The target is an aldolase from Aurantimonadaceae, and the binder is a nanobody.

Target sequence: MSLRDRGDDFEARFAHDADLRFRVESRATKLLGLWAAGRLGRSGDPAETYAADLVRHDLGAAGSDDVVDKVTADLAGQASREEVVRQLGAARLEAERQIRAQ

Starting nanobody, numbered sequentially along the chain: EVQLVESGGGLVQPGGSLRLSCAASGYTIRLALVGWYRQAPGKGREFVAAIFGRGNTYYADSVKGRFTISRDNSKNTVYLQMNSLRAEDTAVYYCAARFAYDENRLYWGQGTQVTVSS

Predicted structure:
């Protein structure tokens, strides 16, 4: 069958930037959370739970500054705020790469 | 488990108003990108409006100034207030959502018919 969503392809370009931004930010926050969970010695389900809670915090609050502050506080001096900022930047690049490959 | 249910469609005269609702269950809309799309007979699906984050809103040019998207987190519901309706607004309106924990999946409602006829 032909692709039935030809209008979705055209319409998706108008919503695409907002949708892409949402997906990249969501995945980047998840990746940052997994990195932070690893620094806290968590793996498997506990690490996934931390990352999911971080995403819930970020999307419900005032954006990336809140998530950086939360991760920095959770790490309790194990990483500087500057390191958390760098890790979020790396997570955004990786999230964008992962989403484009899909 | 995640469900989106649209309501509020109907028949209305040009210049009239309707308010569409998209009630979500199984996931909080606070953590979602929620949008409205519409499809007229014989045409492709067209983006109408979207809301996410701290209430950031987006509109197609064809509806700016006439339609308003809003969200009530306590009711887990997104609304589309449609004013100054025109015949070209006649379509099936679909609610769609993308959720942070499942960002590769787009959930759709079943649609609600809006008919603007003089």

Every effect on binding described here comes from a structure prediction model; none has been measured in a laboratory.

### Trial 1: Y101E

The first candidate carries the substitution Y101E in CDR3. In the starting design, which serves as the first parent sequence, binder Tyr101 lies against target Ala52, Val55 and Arg56. The candidate is predicted to bind more tightly, and it becomes the parent sequence. Glu101 keeps only a light contact with target Arg56, while the modelled pose shifts and binder Glu103 gains a salt bridge with target Arg23. A likely reason is charge: an acid suits the neighborhood of a target arginine better than a neutral ring does.

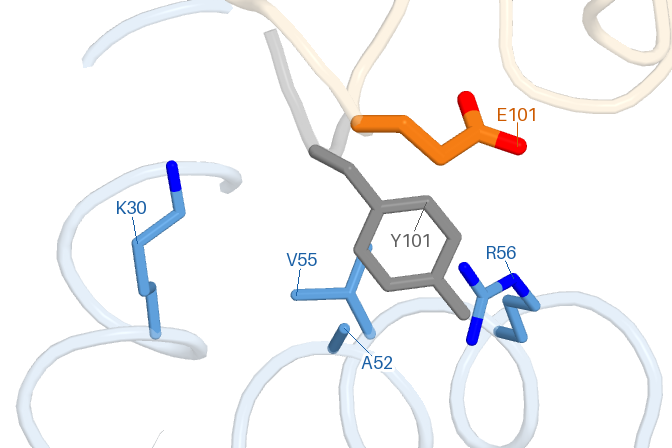
Y101E in close-up, with the old side chain in gray, the new one in orange, and target residues Lys30, Ala52, Val55 and Arg56 in blue. The close-ups each come from a single predicted structure, whose polar contacts are dashed; the description keeps to bonds found in a majority of the models.

### Trial 2: R30E

R30E reverses a charge in CDR1. In the parent sequence, binder Arg30 makes only slight contact with target Leu59 and Gly60. The substitution is predicted to diminish binding, so the parent sequence stays. Glu30 itself looks well placed, resting on target Gly60 and Ala61 and hydrogen-bonding to the backbone of Ala61. Elsewhere, however, the pose shifts and binder Glu103 loses both its backbone hydrogen bond and its salt bridge to target Arg23. Those losses may outweigh the local gain.

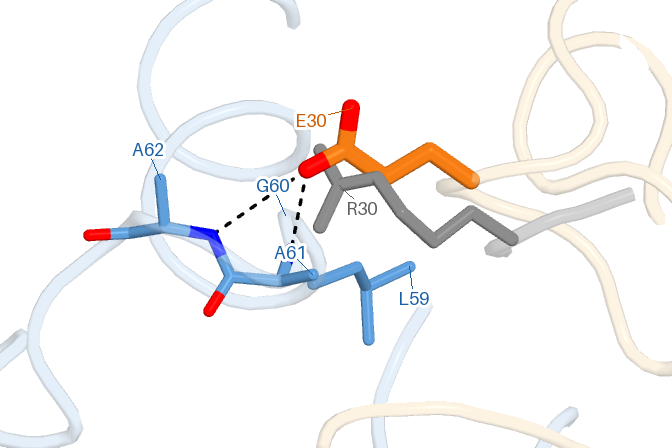
R30E in close-up, with target residues Leu59, Gly60, Ala61 and Ala62.

### Trial 3: A32G

Here a small CDR1 residue becomes smaller still. Binder Ala32 lightly touches target Phe22. The A32G candidate is expected to have reduced affinity and is not carried forward. Gly32 touches Phe22 just as lightly, so the local contact does not explain the result. The pose shifts, though, and binder Glu103 gives up its salt bridge with target Arg23 and its contact with Ser26, which may account for the loss.

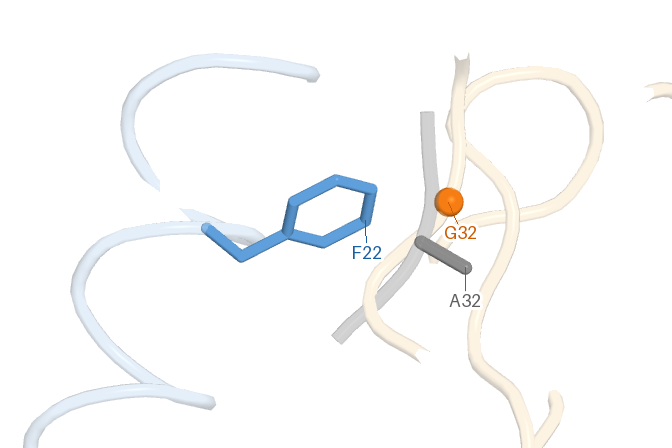
A32G in close-up, with target residue Phe22.

### Trial 4: R30T

This candidate returns to position 30 with a short, neutral side chain, R30T. Arg30 of the parent sequence still has only its slight contact with target Leu59 and Gly60. The substitution is predicted to be harmful, and the parent sequence is kept. Thr30 has no steady contact with the target. Binder Leu33 also leaves target Ala18, and Glu103 loses its salt bridge with Arg23. The shorter side chain probably cannot reach what arginine reached.

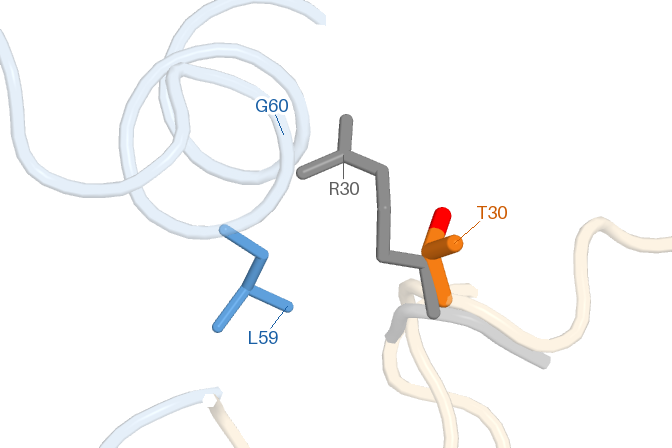
R30T in close-up, with target residues Leu59 and Gly60.

### Trial 5: L33M and A97G

Two substitutions arrive together: L33M in CDR1 and A97G in CDR3. Binder Leu33 sits against target Ala18, Asp19 and Phe22, whereas Ala97 has no steady target contact. The pair is predicted to be harmless, neither raising nor lowering binding, and the parent sequence stays. Met33 keeps only Asp19, and Gly97 still touches nothing. Methionine is, like leucine, a sizable nonpolar residue, which may be why the change is tolerated.

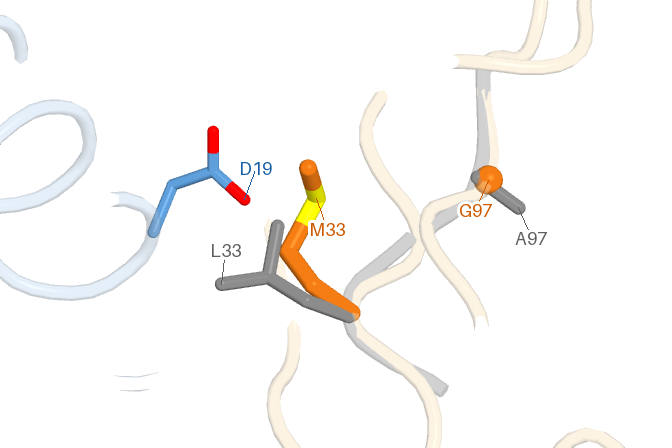
L33M and A97G in close-up, the old binder laid onto the new pose, with target residue Asp19.

### Trial 6: V34M

V34M lengthens a nonpolar CDR1 side chain. Binder Val34 has no steady contact with the target. Predicted binding is essentially unchanged, and the parent sequence remains in place. Met34 does not touch the target either, so a neutral result is unsurprising.

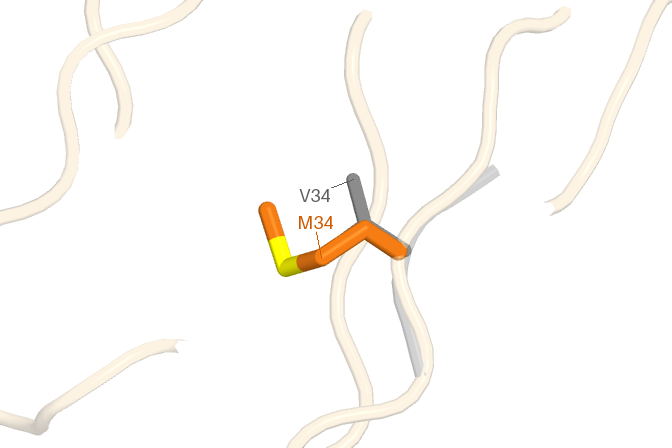
V34M in close-up, the old binder laid onto the new pose; no target residue is close enough to be drawn.

### Trial 7: R30Q

Glutamine, polar but uncharged, now replaces the arginine that brushes target Leu59 and Gly60. R30Q is predicted to bind more weakly, and the candidate is set aside. Gln30 finds no steady target contact, and the pose shifts. It is fairly long and still polar, so the missing positive charge may matter, although the contacts show no target partner for that charge.

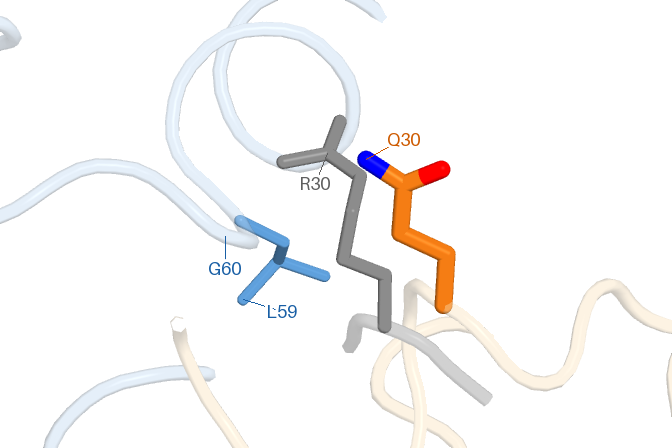
R30Q in close-up, with target residues Leu59 and Gly60.

### Trial 8: R98Y and F99I

This candidate changes two neighbors in CDR3, R98Y and F99I. Binder Arg98 forms a salt bridge with target Asp19 and lies against Phe22 and Arg23, despite sharing a positive charge with Arg23. Binder Phe99 only grazes Phe22. Together the substitutions are predicted to diminish binding severely, and the parent sequence is retained. The model offers no trustworthy placement, so new contacts cannot be read. Tyrosine cannot replace arginine's charge opposite Asp19, a plausible cause, but the share owed to F99I is unknown.

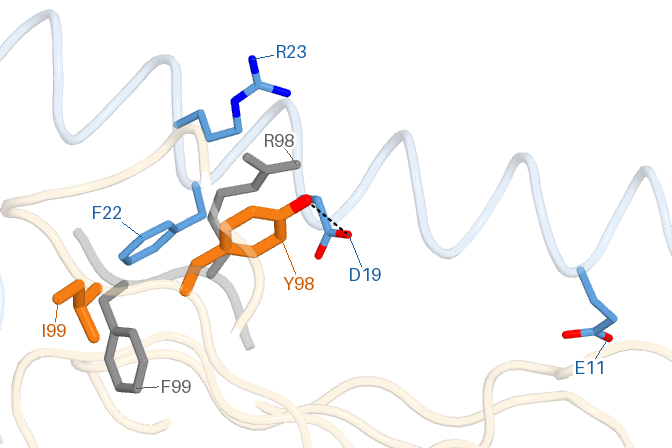
R98Y and F99I in close-up, with target residues Glu11, Asp19, Phe22 and Arg23.

### Trial 9: Y58F and A100I

Y58F in CDR2 is paired with A100I in CDR3. Binder Tyr58 rests on target Phe14 and Ala18, and binder Ala100 on Phe22. The candidate is expected to show reduced affinity, leaving the parent sequence unchanged. Phe58 touches Ala18 and Arg21, while Ile100 moves to Val55 and Leu59. As the pose shifts, binder Glu103 loses its backbone hydrogen bond and salt bridge to target Arg23. The bulkier residue at 100 may force that shift, but the two effects are not separated.

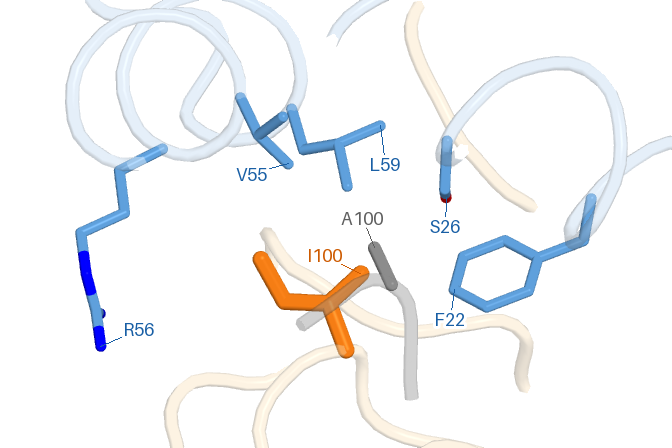
A100I in close-up, with target residues Phe22, Ser26, Val55, Arg56 and Leu59.

### Trial 10: E103P

E103P alters a heavily engaged CDR3 residue. Binder Glu103 forms salt bridges with target Arg23 and Arg27, makes a backbone hydrogen bond to Arg23, and lies against Ser26 and Arg27. The substitution is predicted to be extremely harmful, and the parent sequence stands. No reliable pose emerges for Pro103. Proline has no charge to offer the two arginines, which probably explains much of the loss.

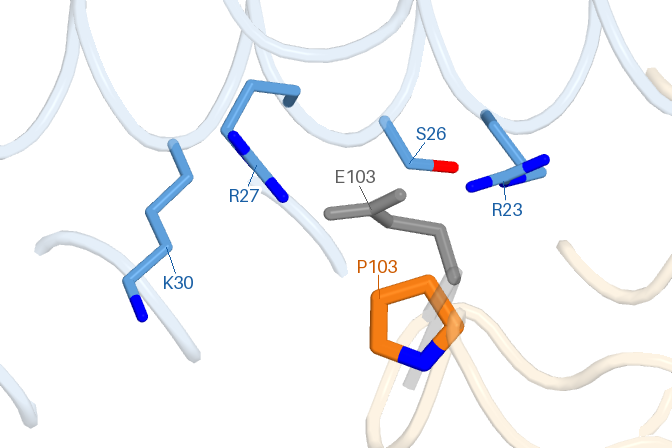
E103P in close-up, with target residues Arg23, Ser26, Arg27 and Lys30.

### Trial 11: G53Y and N104S

G53Y adds a large side chain in CDR2, and N104S trims one in CDR3. Binder Gly53 has no steady target contact, while Asn104 hydrogen-bonds to target Arg23, Arg27 and Gln102. This candidate is predicted to bind more tightly and becomes the new parent sequence, carrying Tyr53 and Ser104 along with Glu101. Tyr53 lies against target Phe22 and Leu59 and hydrogen-bonds to the backbone of Ala61; Ser104 only skims Arg23 and Arg27. The added aromatic surface may supply the benefit, but the pair was tested together.

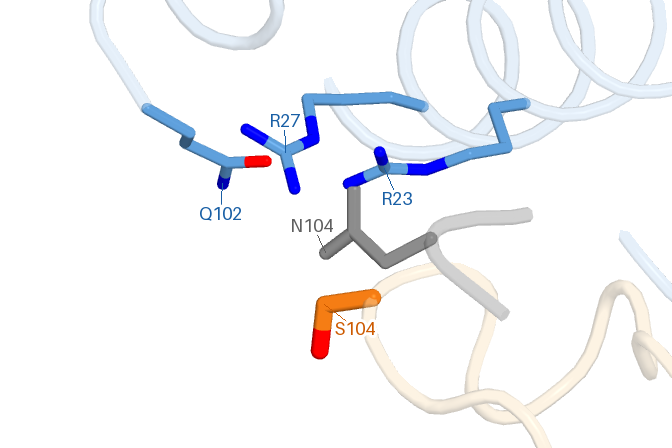
N104S in close-up, with target residues Arg23, Arg27 and Gln102.

### Trial 12: S104D

Position 104 changes again, this time to an acid. Binder Ser104 makes only light contact with target Arg23 and Arg27. S104D is predicted to leave binding about where it was, so the parent sequence is kept. Asp104 does form salt bridges with both arginines and a hydrogen bond to Gln102. Meanwhile binder Glu103 loses its own salt bridge with Arg23 and gains one with Lys30. The two acids may be competing for the same positive charge.

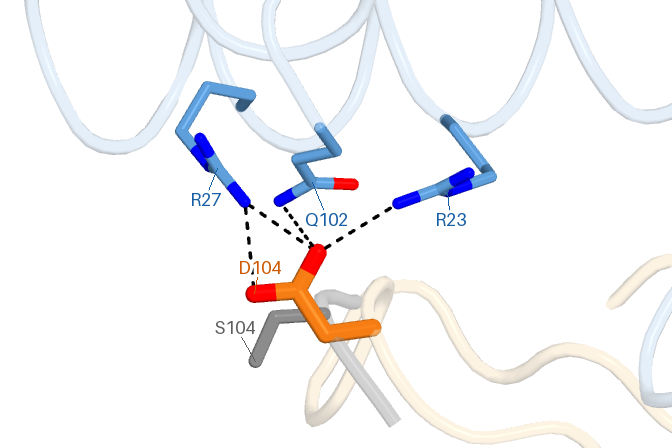
S104D in close-up, with target residues Arg23, Arg27 and Gln102.

### Trial 13: L33F

L33F puts an aromatic ring in CDR1, where binder Leu33 rests on target Asp19 and Phe22. The expected affinity is neither enhanced nor reduced, and the parent sequence stays. Phe33 reaches Ala15 and Ala18 as well, and the backbones of binder Asp61 and Ser62 gain hydrogen bonds to target Asp8. Against this, binder Glu103 loses its backbone hydrogen bond to Arg23, which may cancel the gains.

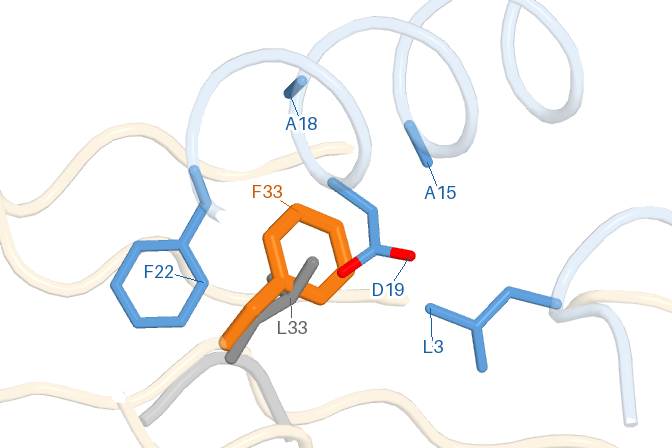
L33F in close-up, with target residues Leu3, Ala15, Ala18, Asp19 and Phe22.

### Trial 14: L31F

A similar exchange, L31F, is made at another CDR1 position. Binder Leu31 lies against target Arg56 and Leu59. The candidate is predicted to bind more weakly and is dropped. Phe31 keeps both contacts and adds Gly60, so the contacts alone do not explain the loss. The larger ring may simply be too big for the space.

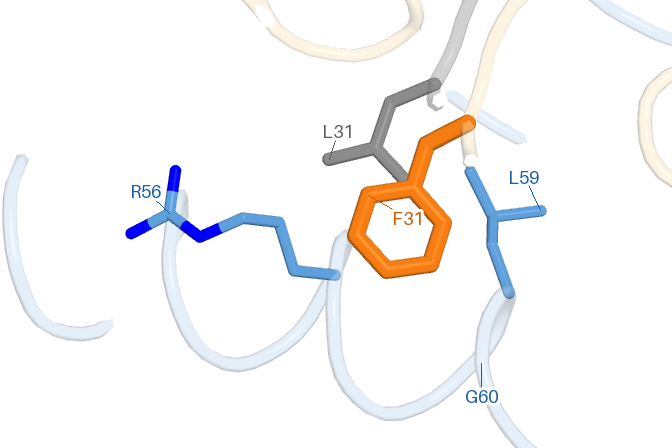
L31F in close-up, with target residues Arg56, Leu59 and Gly60.

### Trial 15: A32P and L33I

Adjacent CDR1 residues change together, A32P and L33I. Binder Ala32 grazes target Phe22, and Leu33 sits on Asp19 and Phe22. The combination is predicted to be far more harmful than helpful, with a large loss, and the parent sequence survives. Pro32 touches Phe22 and Leu59, and Ile33 adds Phe10, but the pose shifts: binder Leu31 leaves Arg56, while Phe52 and Ala100 leave Phe22. Extra bulk at 32 may displace these neighbors, though L33I could contribute.

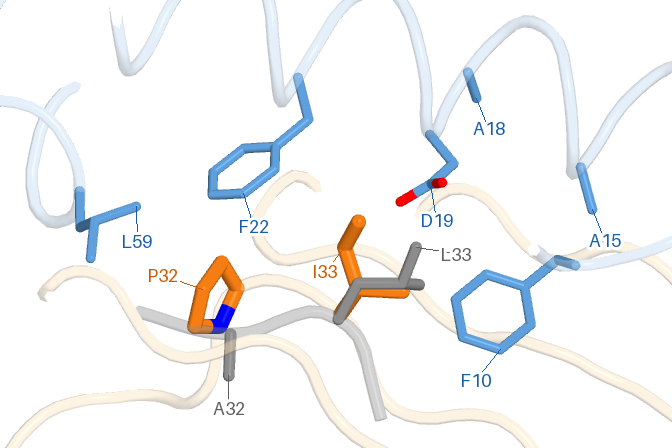
A32P and L33I in close-up, with target residues Phe10, Ala15, Ala18, Asp19, Phe22 and Leu59.

### Trial 16: T57D and Y58S

In CDR2, T57D accompanies Y58S. Binder Thr57 has no steady target contact, while Tyr58 rests on target Phe14 and Ala18. The pair is predicted to diminish binding, and the parent sequence is unchanged. Asp57 remains without a contact, Ser58 barely reaches Phe14, and binder Phe52 moves from Phe22 to Ala18. Serine is too small to replace the tyrosine ring's contacts, a likely cause, though T57D is not excluded.

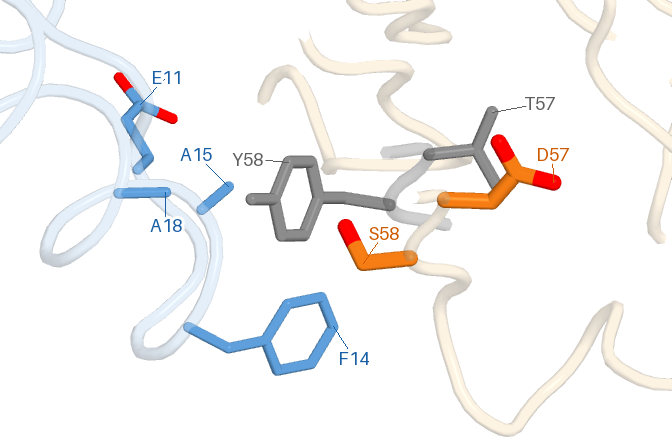
T57D and Y58S in close-up, with target residues Glu11, Phe14, Ala15 and Ala18.

### Trial 17: A32V and A100Y

Two alanines grow larger: A32V in CDR1 and A100Y in CDR3. Binder Ala32 just touches target Phe22, and Ala100 rests on Phe22 and Leu59. Binding is predicted to fall sharply, so neither substitution is carried forward. Val32 settles on Phe22 and Tyr100 keeps both of its partners, yet the pose shifts and binder Leu31 loses Arg56. Too much bulk in a close-fitting region is a reasonable inference, but either residue could be responsible.

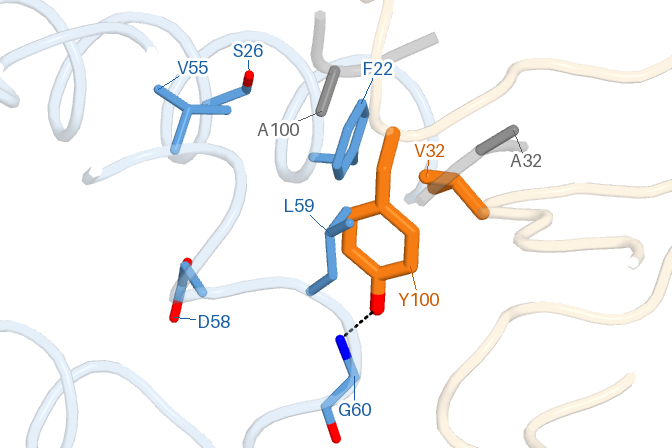
A32V and A100Y in close-up, with target residues Phe22, Ser26, Val55, Asp58, Leu59 and Gly60.

### Trial 18: R30D

R30D again places an acid in CDR1. In the current parent sequence, binder Arg30 has no steady target contact. The substitution is expected to reduce affinity, and the parent sequence is kept. Asp30 forms a salt bridge with target Arg56, which makes the result puzzling; the contacts do not explain it.

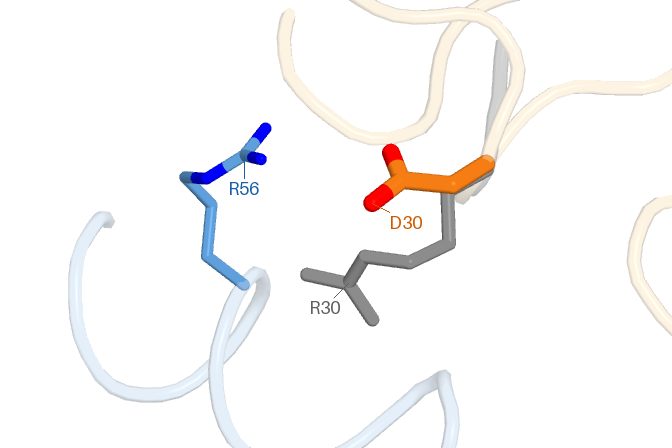
R30D in close-up, with target residue Arg56.

### Trial 19: L31Y and R54F

L31Y in CDR1 is joined by R54F in CDR2. Binder Leu31 lies against target Arg56 and Leu59, and Arg54 against Ala61. The candidate is predicted to bind much more weakly, and the parent sequence remains. Tyr31 keeps Leu59 but loses Arg56, Phe54 barely meets Ala61, and binder Phe52 trades Phe22 for Ala18. Tyrosine's larger, more polar side chain may suit position 31 poorly, but R54F may share the blame.

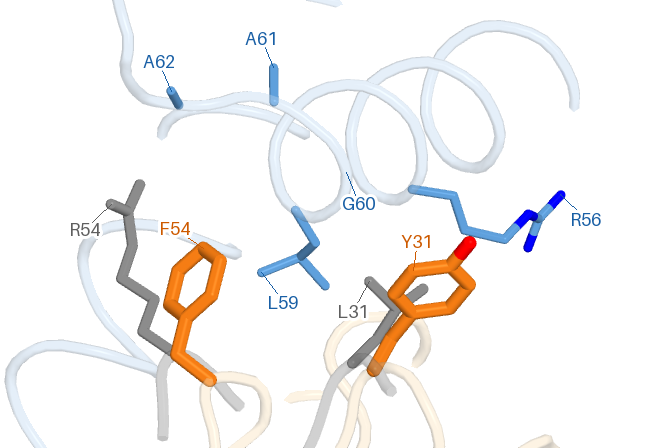
L31Y and R54F in close-up, with target residues Arg56, Leu59, Gly60, Ala61 and Ala62.

### The best design

The best design is the candidate from trial 11, which combines Y101E, G53Y and N104S. It is predicted to bind far more tightly than the starting nanobody, although the model is only moderately confident in the interface.

Final nanobody sequence: EVQLVESGGGLVQPGGSLRLSCAASGYTIRLALVGWYRQAPGKGREFVAAIFYRGNTYYADSVKGRFTISRDNSKNTVYLQMNSLRAEDTAVYYCAARFAEDESRLYWGQGTQVTVSS

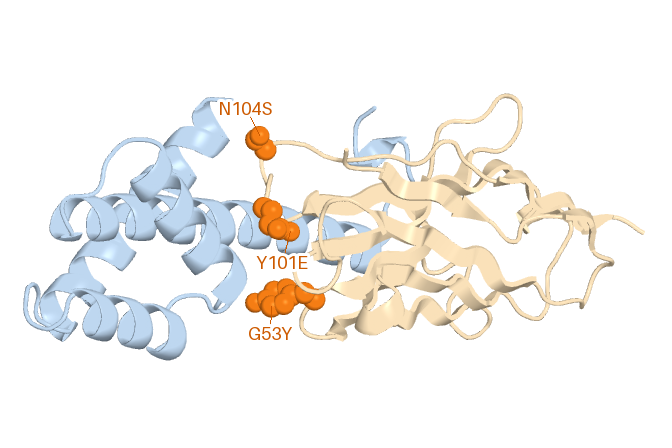
The whole final complex, with the target in pale blue, the binder in pale orange, and the side chains that differ from the start as orange spheres.

### What this target wants from a binder

The predictions favor acids in CDR3 facing the target's arginines. Glu103 pairs with Arg23 and Arg27, and its replacement by proline is predicted to be very costly. Glu101, near Arg56, improves on tyrosine. More acid is not automatically better: Asp104 adds salt bridges without a predicted gain.

They also favor keeping Arg98 opposite target Asp19, though its only replacement came with F99I. Around target Phe22 and Leu59, Tyr53 appears valuable, with the caveat that it arrived alongside N104S. Position 33 accepts leucine or phenylalanine, and methionine when paired with A97G. Leucine is preferred at 31, where phenylalanine alone is predicted to weaken binding.

Alanine looks best at 32: glycine alone is worse, and larger residues fare badly in combinations. Alanine at 100 and tyrosine at 58 also look worth keeping, but they were changed only alongside other residues. Arg30 should stay, since glutamate, threonine, glutamine and aspartate are all predicted to weaken binding, for reasons the contacts leave unclear. What to avoid, then, is removing the charges that face Asp19 and the arginines, or adding bulk where alanine already fits.